The target is a MerR family transcriptional regulator from Eubacteriales.

Target sequence: MHSTYSITEVAEKLEISTSTIRKYEQDYFLDIIRNEIGHRVYTNSDIDILKKIIQLKNEGANIHLIRKMLDKEEIIKLPVEISNNESPAYVTYMDNIERFKIDIVEGLQEQFGGILQKELQEQEERIVERITQKQSEQIRAENSRLMDYIAVTREEEKKKGFFGRLFNR

Starting minibinder sequence: SRRERRIFEESLAAFFPDLKRFVDDFFARVARDPRRPSGFEISARFLREYRGLAARHLRAFRRALAQ

Predicted starting complex, target first:
């Protein structure tokens, strides 16, 4: 029985890609041995760690929670700067930030949609006003011609002595 | 109208992914800030940068309407 495995063998065994394994090595600071050629060599312990990471991700844990759990169980050692960032105060800070991030995205999407709708409504109102203005100008011009015609007709009736209609007070 | 509706929908379709990218990038920078800025400072920085994104998309929308 082999006590060591290649990255390809681990990928087949765990049903994940080799790129996923490399990402986990980086994300969780796994101490993977390399052979004389520089190829990764996995032990059964390494595979068990990878299985645990997969299980926790399947249960919905994020990278920060997984790092904290593995560090607490002494399965991995986090760099000092990461350990400070994984403190309870930092986790609370990052949780508050994530809540703000979600809320602001949803709010801004709705708000921007509303701004665009208002712009469309205002443009449509301006178009209607422009059309109505042209129609009103046409109507006023026709009314002016009608008023001229009425005035001429009334002058002709006035000249005929026929003015009880004009002089009706 | 059908043209104005299409321009509206295309403008939102362009805005949403840019907003998500901007928010992700912004909060990645916040997460890396060792000073751990307050919510007030974060909000002030966010609004300052967001105005540029919003203005670009609104200008593009207005240009499309003006054709």
């Amino acid at each position: 029985m082999h006590s060591t495995y290649s990255i390809t063998e681990v990928a087949e065994k765990l049903e994940i890609s080799t790129s996923t394994i490399r990402k986990y090595e980086q994300d969780y600071f796994l101490d993977i041995i390399r052979n004389e050629i520089g190829h990764r060599v996995y032990t059964n312990s390494d595979i068990d760690i990878l299985k645990k990471i997969i299980q926790l991700k399947n249960e919905g844990a994020n990278i920060h929670l997984i790092r904290k759990m593995l560090d607490k169980e002494e399965i991995i050692k986090l760099p000092v700067e990461i350990s400070n960032n994984e403190s309870p105060a930092y986790v609370t800070y990052m949780d508050n930030i994530e809540r703000f991030k979600i809320d602001i995205v949803e709010g801004l999407q709705e708000q921007f949609g509303g701004i665009l709708q208002k712009e469309l409504q205002e443009q449509e109102e301006r178009i209607v006003e422009r059309i109505t203005q042209k129609q009103s100008e046409q109507i006023r011009a026709e009314n002016s011609r009608l008023m001229d015609y009425i005035a001429v007709t009334r002058e002709e009736e006035k000249k005929k002595g026929f003015f009880g209609r004009l002089f009706n007070r | 109208s059908r043209r104005e509706r299409r321009i509206f929908e295309e403008s939102l379709a362009a805005f949403f992914p840019d907003l998500k990218r901007f928010v992700d990038d912004f909060f990645a920078r916040v997460a890396r800030d060792p000073r751990r800025p307050s919510g007030f400072e974060i909000s002030a920085r966010f609004l300052r940068e967001y105005r540029g994104l919003a203005a670009r998309h609104l200008r593009a929308f207005r240009r499309a309407l003006a054709q």

Nothing here is measured by experiment; all structures and binding effects are computational predictions.

## Design 1: E9R and K20R

Would E9R and K20R leave the binder holding the target any differently from the template, the best design so far, which for now is the starting sequence?

Result: No, predicted binding is essentially the same. Both positions lie on the binder's first helix. Position 9 makes no lasting contact as glutamate or arginine. Lys20 only grazes the target's Val105 and Gln109, and Arg20 has no steady partner. Such peripheral sites seem to tolerate change, and the template stands.

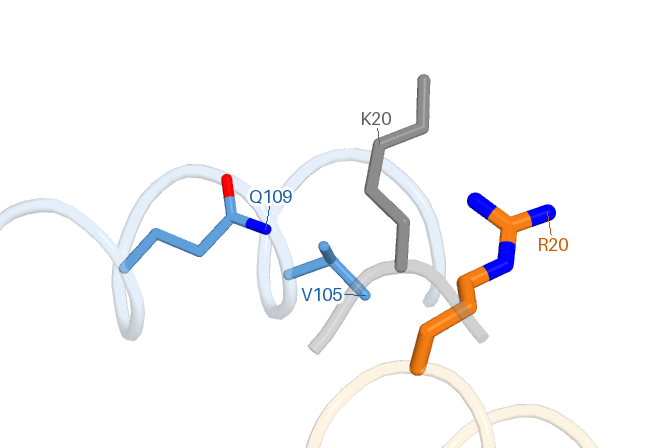
K20R beside the target's Val105 and Gln109, with the old side chain gray, the new one orange and target residues blue. Here and below, any dashes link polar atoms that lie close in one sampled model; some don't hold up in repeat predictions, and the text doesn't count them.

## Design 2: P37F

How does P37F, in the loop between the binder's helices, alter recognition of the target?

Result: Predicted recognition is about unchanged. The backbone of Pro37 hydrogen-bonds to the target's Tyr93, whereas Phe37 finds no regular partner. The pose shifts, giving up contacts with the target's Tyr90 and Ile97 while the first helix gains others at Val105 and Gln109. These may offset each other. We keep proline.

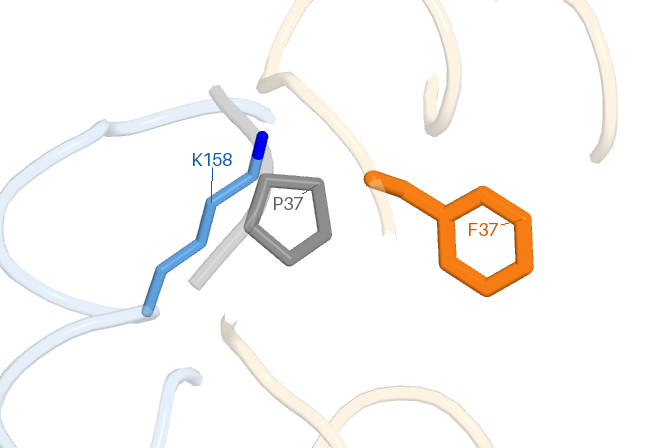
P37F with the target's Lys158, the old binder laid onto the new pose.

## Design 3: V23K and F61R

Suppose we are deciding whether to order the variant with V23K and F61R. Does it bind better or worse than the template?

Result: Far worse, by prediction, and its pose is too uncertain to interpret. In the template, Val23 on the first helix rests against the target's Lys101 and Val105, and Phe61 on the second against Leu116, Glu119 and Leu120. Placing charges against these largely nonpolar surfaces is probably costly, and Lys23 could also repel the target's Lys101. We cannot divide the blame, and neither substitution is kept.

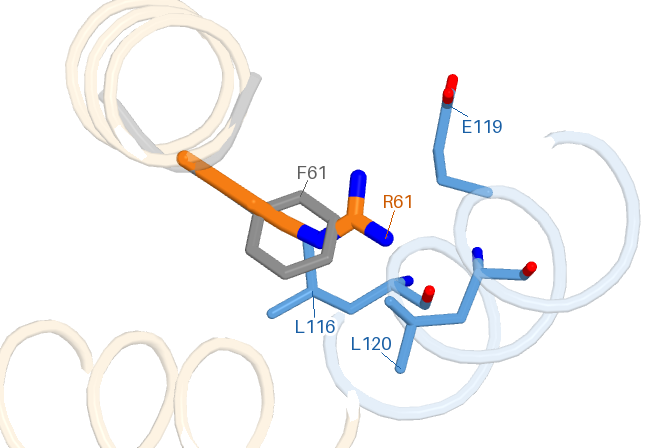
F61R with the target's Leu116, Glu119 and Leu120, the variant laid onto the earlier pose.

## Design 4: F8Y and F61I

Would F8Y with F61I make a stronger or a weaker candidate for binding?

Result: Weaker, the prediction suggests, and no reliable pose emerges. The template's Phe8 lies on the target's Leu116, Gln117 and Leu120, sharing the two leucines with the binder's Phe61. Tyrosine adds a hydroxyl that needs a partner, while isoleucine replaces a broad ring with a shorter, branched group. Either could disturb this patch, and both phenylalanines stay.

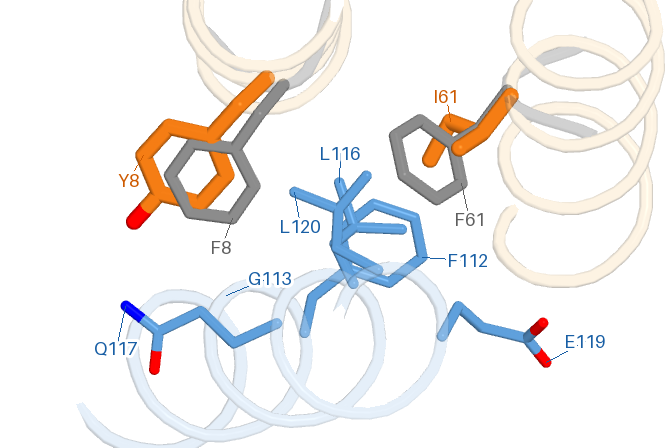
F8Y and F61I laid onto the earlier pose, with target residues including Phe112, Leu116, Gln117, Glu119 and Leu120.

## Design 5: F46Y

How would you characterise the impact of F46Y on the bound state?

Result: The modelled bound state is destabilised, and the variant cannot be placed with confidence. Phe46, on the binder's second helix, sits against the target's Ile104 and Leu108. Neither side chain can hydrogen-bond to a hydroxyl, so tyrosine plausibly brings unwanted polarity and bulk. The template is unchanged.

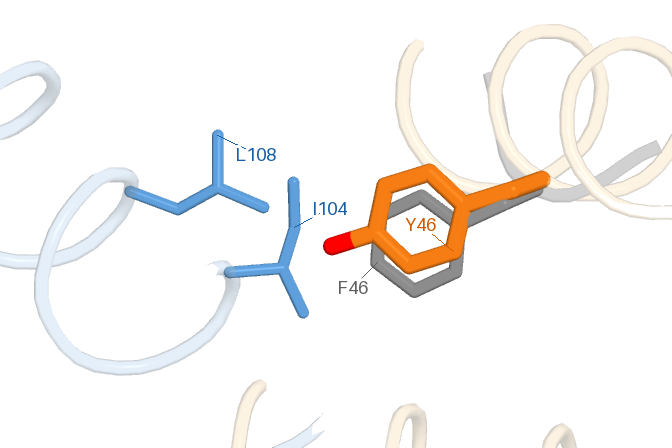
F46Y with the target's Ile104 and Leu108, the variant laid onto the earlier pose.

## Design 6: D24N

Would D24N change how strongly the binder holds the target?

Result: No, the prediction shows essentially no difference. Asp24, on the first helix, forms a salt bridge with the target's Lys101, and Asn24 replaces it with a hydrogen bond. A neutral polar partner apparently serves this lysine about as well as a charged one. Aspartate remains.

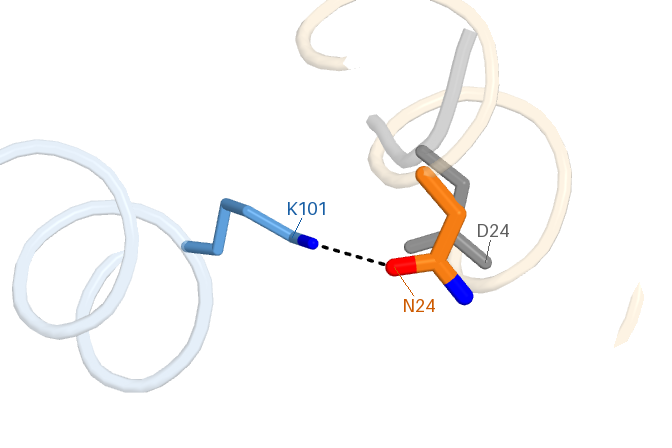
D24N beside the target's Lys101.

## Design 7: F16Y

What does F16Y do to the way the binder recognises the target?

Result: Computed recognition stays about the same. Phe16, on the first helix, leans on the target's Gln109, and Tyr16 does likewise. The hydroxyl gains no hydrogen bond to the target, but seems easily accommodated in this more polar setting. We continue with the starting sequence.

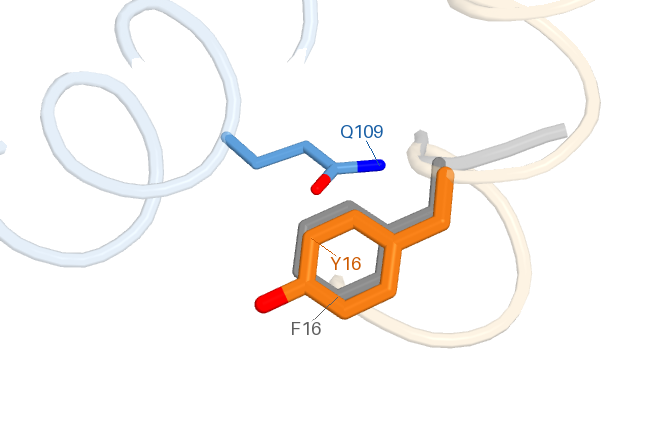
F16Y beside the target's Gln109.

## Design 8: E4L and F15Y

If we order the variant with E4L and F15Y, should we expect better or worse binding?

Result: Better; predicted binding improves. Near the start of the first helix, Glu4 touches the target's Leu120 but lies close to the like-charged Glu124. Leu4 removes that charge and packs against Leu120, Gln123 and Glu124. Tyr15 preserves its predecessor's contact with the target's Phe112 and adds a hydrogen bond to the backbone of Leu108.

Relieved repulsion and a satisfied hydroxyl could both help, although the binder's Phe61 and Leu65 lose some packing. Neither substitution is tested alone, so the credit belongs to the pair. This is the new template.

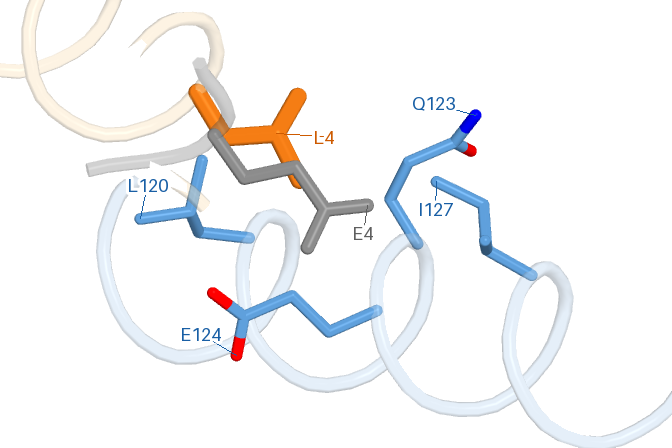
E4L with the target's Leu120, Gln123, Glu124 and Ile127.

## Design 9: F40L

Is the F40L variant a stronger or a weaker candidate?

Result: Neither; it is predicted to be about equivalent. Position 40, at the start of the binder's second helix, has no persistent target contact as phenylalanine or leucine. The smaller side chain presumably has little to lose in this pose. Phe40 stays.

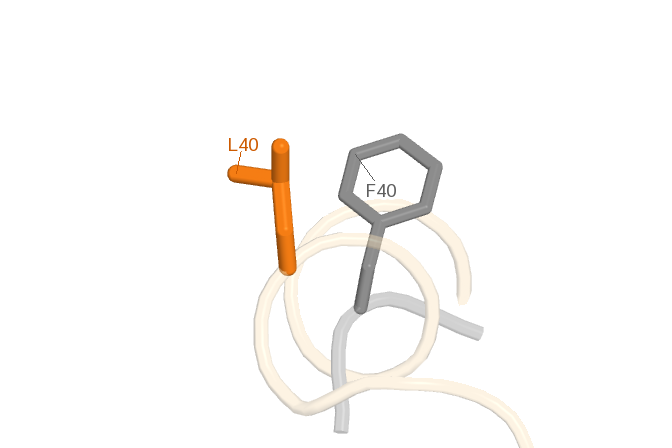
F40L, with no target residue close enough to be drawn.

## Design 10: R32A

What impact does R32A have on the bound state?

Result: Its computed stability is essentially unaltered. Arg32, late in the first helix, does not engage the target, and neither does alanine. Elsewhere the binder's Leu12 meets the target's Phe112 and its Ile42 meets Phe100, with no evident benefit. The substitution is not carried forward.

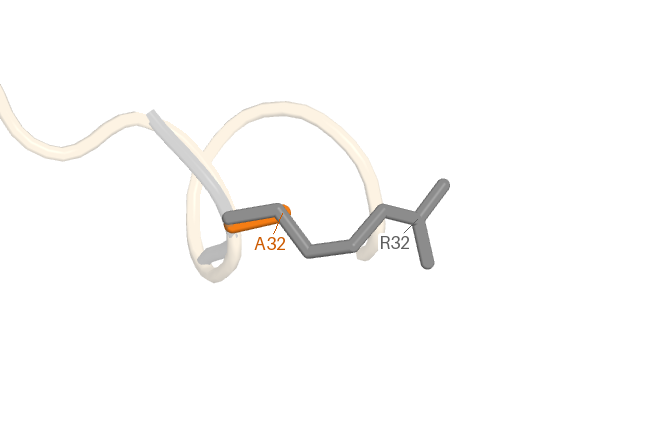
R32A, the old binder laid onto the new pose, with no target residue near enough to draw.

## Design 11: A44L

Would A44L leave the binder binding any differently from the template?

Result: Yes, it is predicted to bind more strongly. Ala44, on the second helix, has no steady contact, but the longer leucine reaches the target's Gln55. The pose shifts, and the binder's Phe40 now settles against the target's Lys52, Gln55 and Leu56. The gain probably comes from engaging this additional target helix, with one substitution recruiting a neighbour a turn away. A44L joins the template.

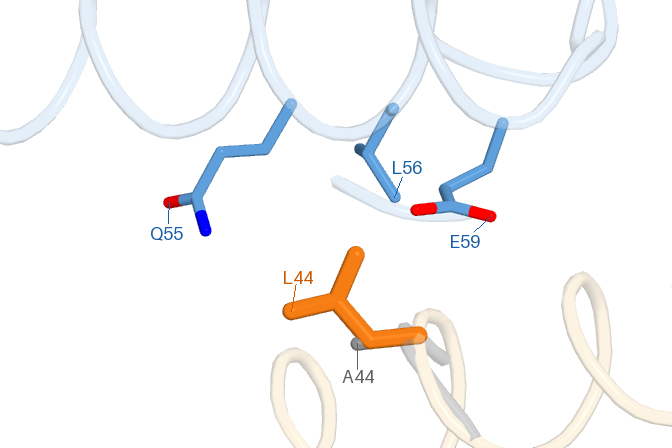
A44L with the target's Gln55, Leu56 and Glu59, the old binder laid onto the new pose.

## Design 12: F40L

How does F40L alter recognition now that Leu44 is present?

Result: Predicted recognition worsens. In this template Phe40 packs against the target's Lys52, Gln55 and Leu56, and its backbone hydrogen-bonds to Glu73. Leu40 holds none of these. The binder's Ser43, Leu44 and Leu47 also lose their respective contacts with the target's Met69, Gln55 and Glu59.

The ring seems to anchor this region, which would explain why a substitution that is harmless in Design 9 is costly here. We retain Phe40.

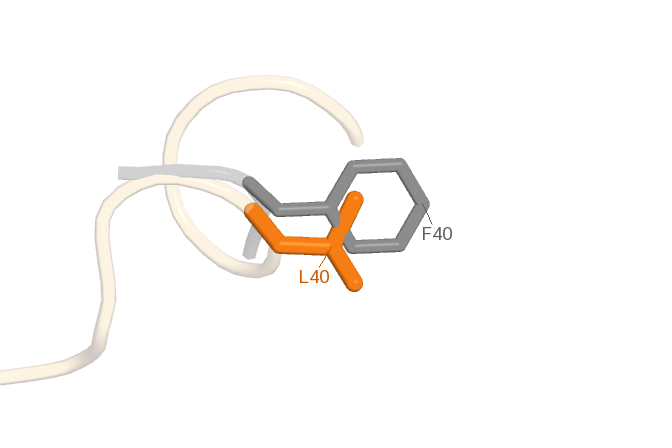
F40L, the old binder laid onto the new pose, with no target residue within drawing range.

## Design 13: F16G

Say we are considering an order for F16G. Does it bind better or worse than the template?

Result: Worse; expected binding drops. Phe16 rests on the target's Gln109, which glycine hardly reaches. Farther away, the binder's Phe27 loses the target's Ile97 and its Arg36 loses Tyr90. Glycine both removes the side chain and tends to destabilise helices, and either effect could contribute. Phe16 is kept.

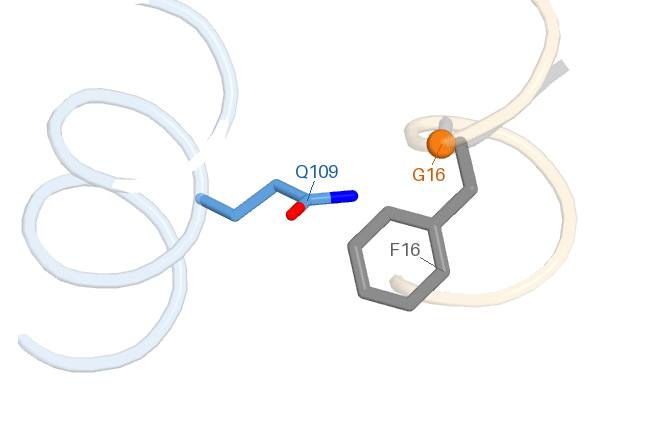
F16G beside the target's Gln109.

## Design 14: F46L

Would F46L give a stronger or a weaker candidate for binding?

Result: A much stronger one, according to the prediction. Leu46 touches the same target residues as Phe46, Ile104 and Leu108, and the binder's Leu19 picks up a contact with Gln109. So small a change in contacts does not explain so large a gain. A compact aliphatic group may simply fit better than a ring, which agrees with the loss for the larger, more polar tyrosine in Design 5. F46L enters the template.

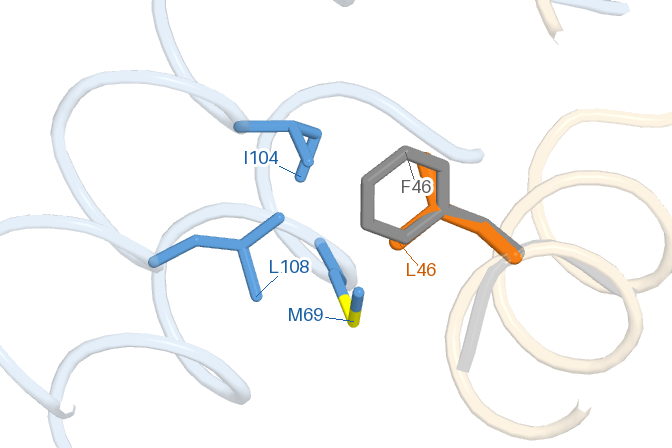
F46L with the target's Met69, Ile104 and Leu108.

## Design 15: S43W and F61H

How would you describe the impact of S43W and F61H on the bound state?

Result: The modelled bound state is greatly destabilised. On the second helix, the small Ser43 fits against the target's Met69, whereas Trp43 contacts Ile104 instead. His61 still touches the target's Leu116, but is more polar than phenylalanine. The binder's Phe40 loses the target's Lys52 and Gln55, and its Phe8 loses Leu120.

Tryptophan may crowd one end of the interface while histidine weakens the other, though the effects cannot be separated. Both are dropped.

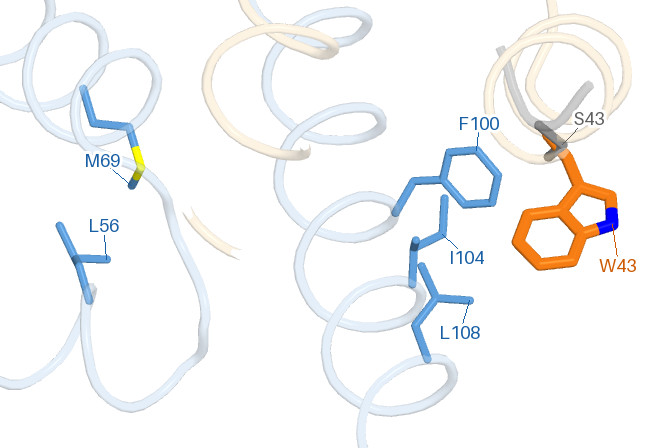
S43W with the target's Leu56, Met69, Phe100, Ile104 and Leu108.

## Design 16: R48N

Would R48N make any difference to how the binder holds the target?

Result: Yes, predicted binding is far weaker. Arg48, on the second helix, lies along the target's Glu59 and forms a salt bridge with it. The short, neutral asparagine only brushes that glutamate. The binder's Phe40 and Leu47 also lose the target's Leu56, and its Leu46 loses Leu108, suggesting that arginine helps seat the helix. Arg48 stays.

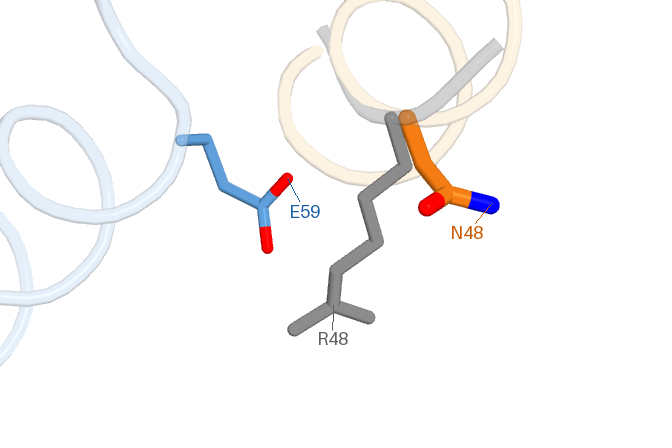
R48N beside the target's Glu59.

## Design 17: Y15R and Y50W

How do Y15R and Y50W together affect recognition?

Result: Computed recognition worsens sharply. Tyr15 hydrogen-bonds to the backbone of the target's Leu108 and packs against Gln109 and Phe112; Arg15 keeps only a glancing contact with Phe112. On the second helix, Tyr50 touches the target's Leu108, and Trp50 extends to Phe112 too, while the binder's Leu12 loses that residue.

A charge beside this hydrophobic patch, crowding by tryptophan, or both may be responsible. The extra contacts along the second helix evidently do not compensate, and the template stands.

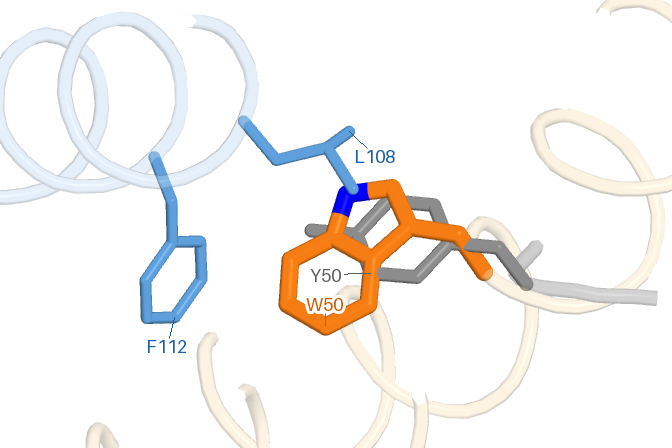
Y50W with the target's Leu108 and Phe112.

## Design 18: R48M

Before ordering R48M, should we expect it to bind better or worse than the template?

Result: Much worse; predicted binding falls steeply. Methionine offers a long, flexible chain but no charge. The salt bridge to the target's Glu59 disappears, Met48 scarcely touches that residue, and the binder's Leu47 loses the target's Leu56. Since neither a polar amide nor a long nonpolar chain replaces arginine, the charge pairing probably matters. We keep Arg48.

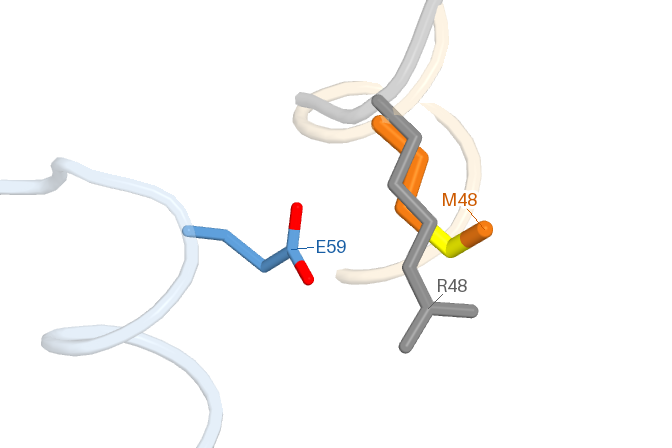
R48M beside the target's Glu59.

## Design 19: Y15V and F16N

Would Y15V with F16N be a stronger or a weaker candidate?

Result: Neither; the prediction makes it roughly equivalent. Val15 gives up tyrosine's hydrogen bond but still packs against the target's Phe112. Asn16 keeps phenylalanine's contact with the target's Gln109 and adds a hydrogen bond to it, and the backbone of the binder's Leu12 bonds to Gln109 as well. These gains may balance the losses, so rings at 15 and 16 appear dispensable, at least in this combination. The template is retained.

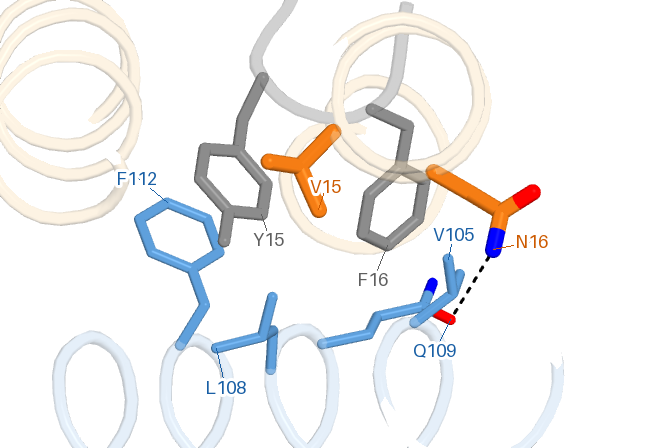
Y15V and F16N with the target's Val105, Leu108, Gln109 and Phe112.

## What the target asks of a binder

The best design overall is Design 14, which carries E4L, F15Y, A44L and F46L. It is predicted to bind far better than the starting sequence, with a confidently modelled interface.

Final sequence: SRRLRRIFEESLAAYFPDLKRFVDDFFARVARDPRRPSGFEISLRLLREYRGLAARHLRAFRRALAQ

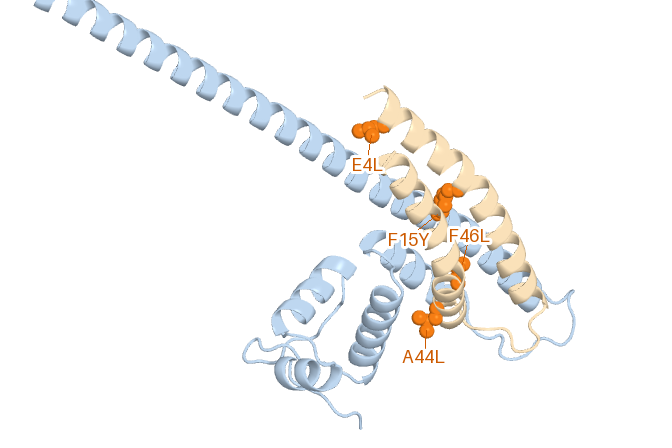
The whole final complex, with the target pale blue, the binder pale orange and side chains that differ from the start as orange spheres.

The predictions favor nonpolar cover for the target's helical stripe from Ile97 to Leu120, supplied by the binder's Leu4, Phe8, Leu12, Leu19, Val23, Phe27, Leu46 and Phe61. Against the target's Ile104 and Leu108, they prefer leucine to a ring at position 46. At the second patch, around the target's Lys52 to Glu59, they favor the binder's aromatic Phe40, the reach of Leu44 and the positive charge of Arg48.

They allow more freedom elsewhere on the binder. Position 24 accepts aspartate or asparagine, and position 16 accepts either ring, or asparagine alongside Val15. Position 15 fares well with side chains that pack on the target's Phe112, while 9, 20, 32 and 37 tolerate the substitutions tried.

They disfavor glycine at binder position 16, tyrosine at 46, a neutral residue at 48 and, once Leu44 is present, leucine at 40. On the less certain evidence of paired substitutions, they also argue against an acid at 4, positive charges at 15 or 23, tryptophan at 43 or 50, and replacing Phe8 or Phe61.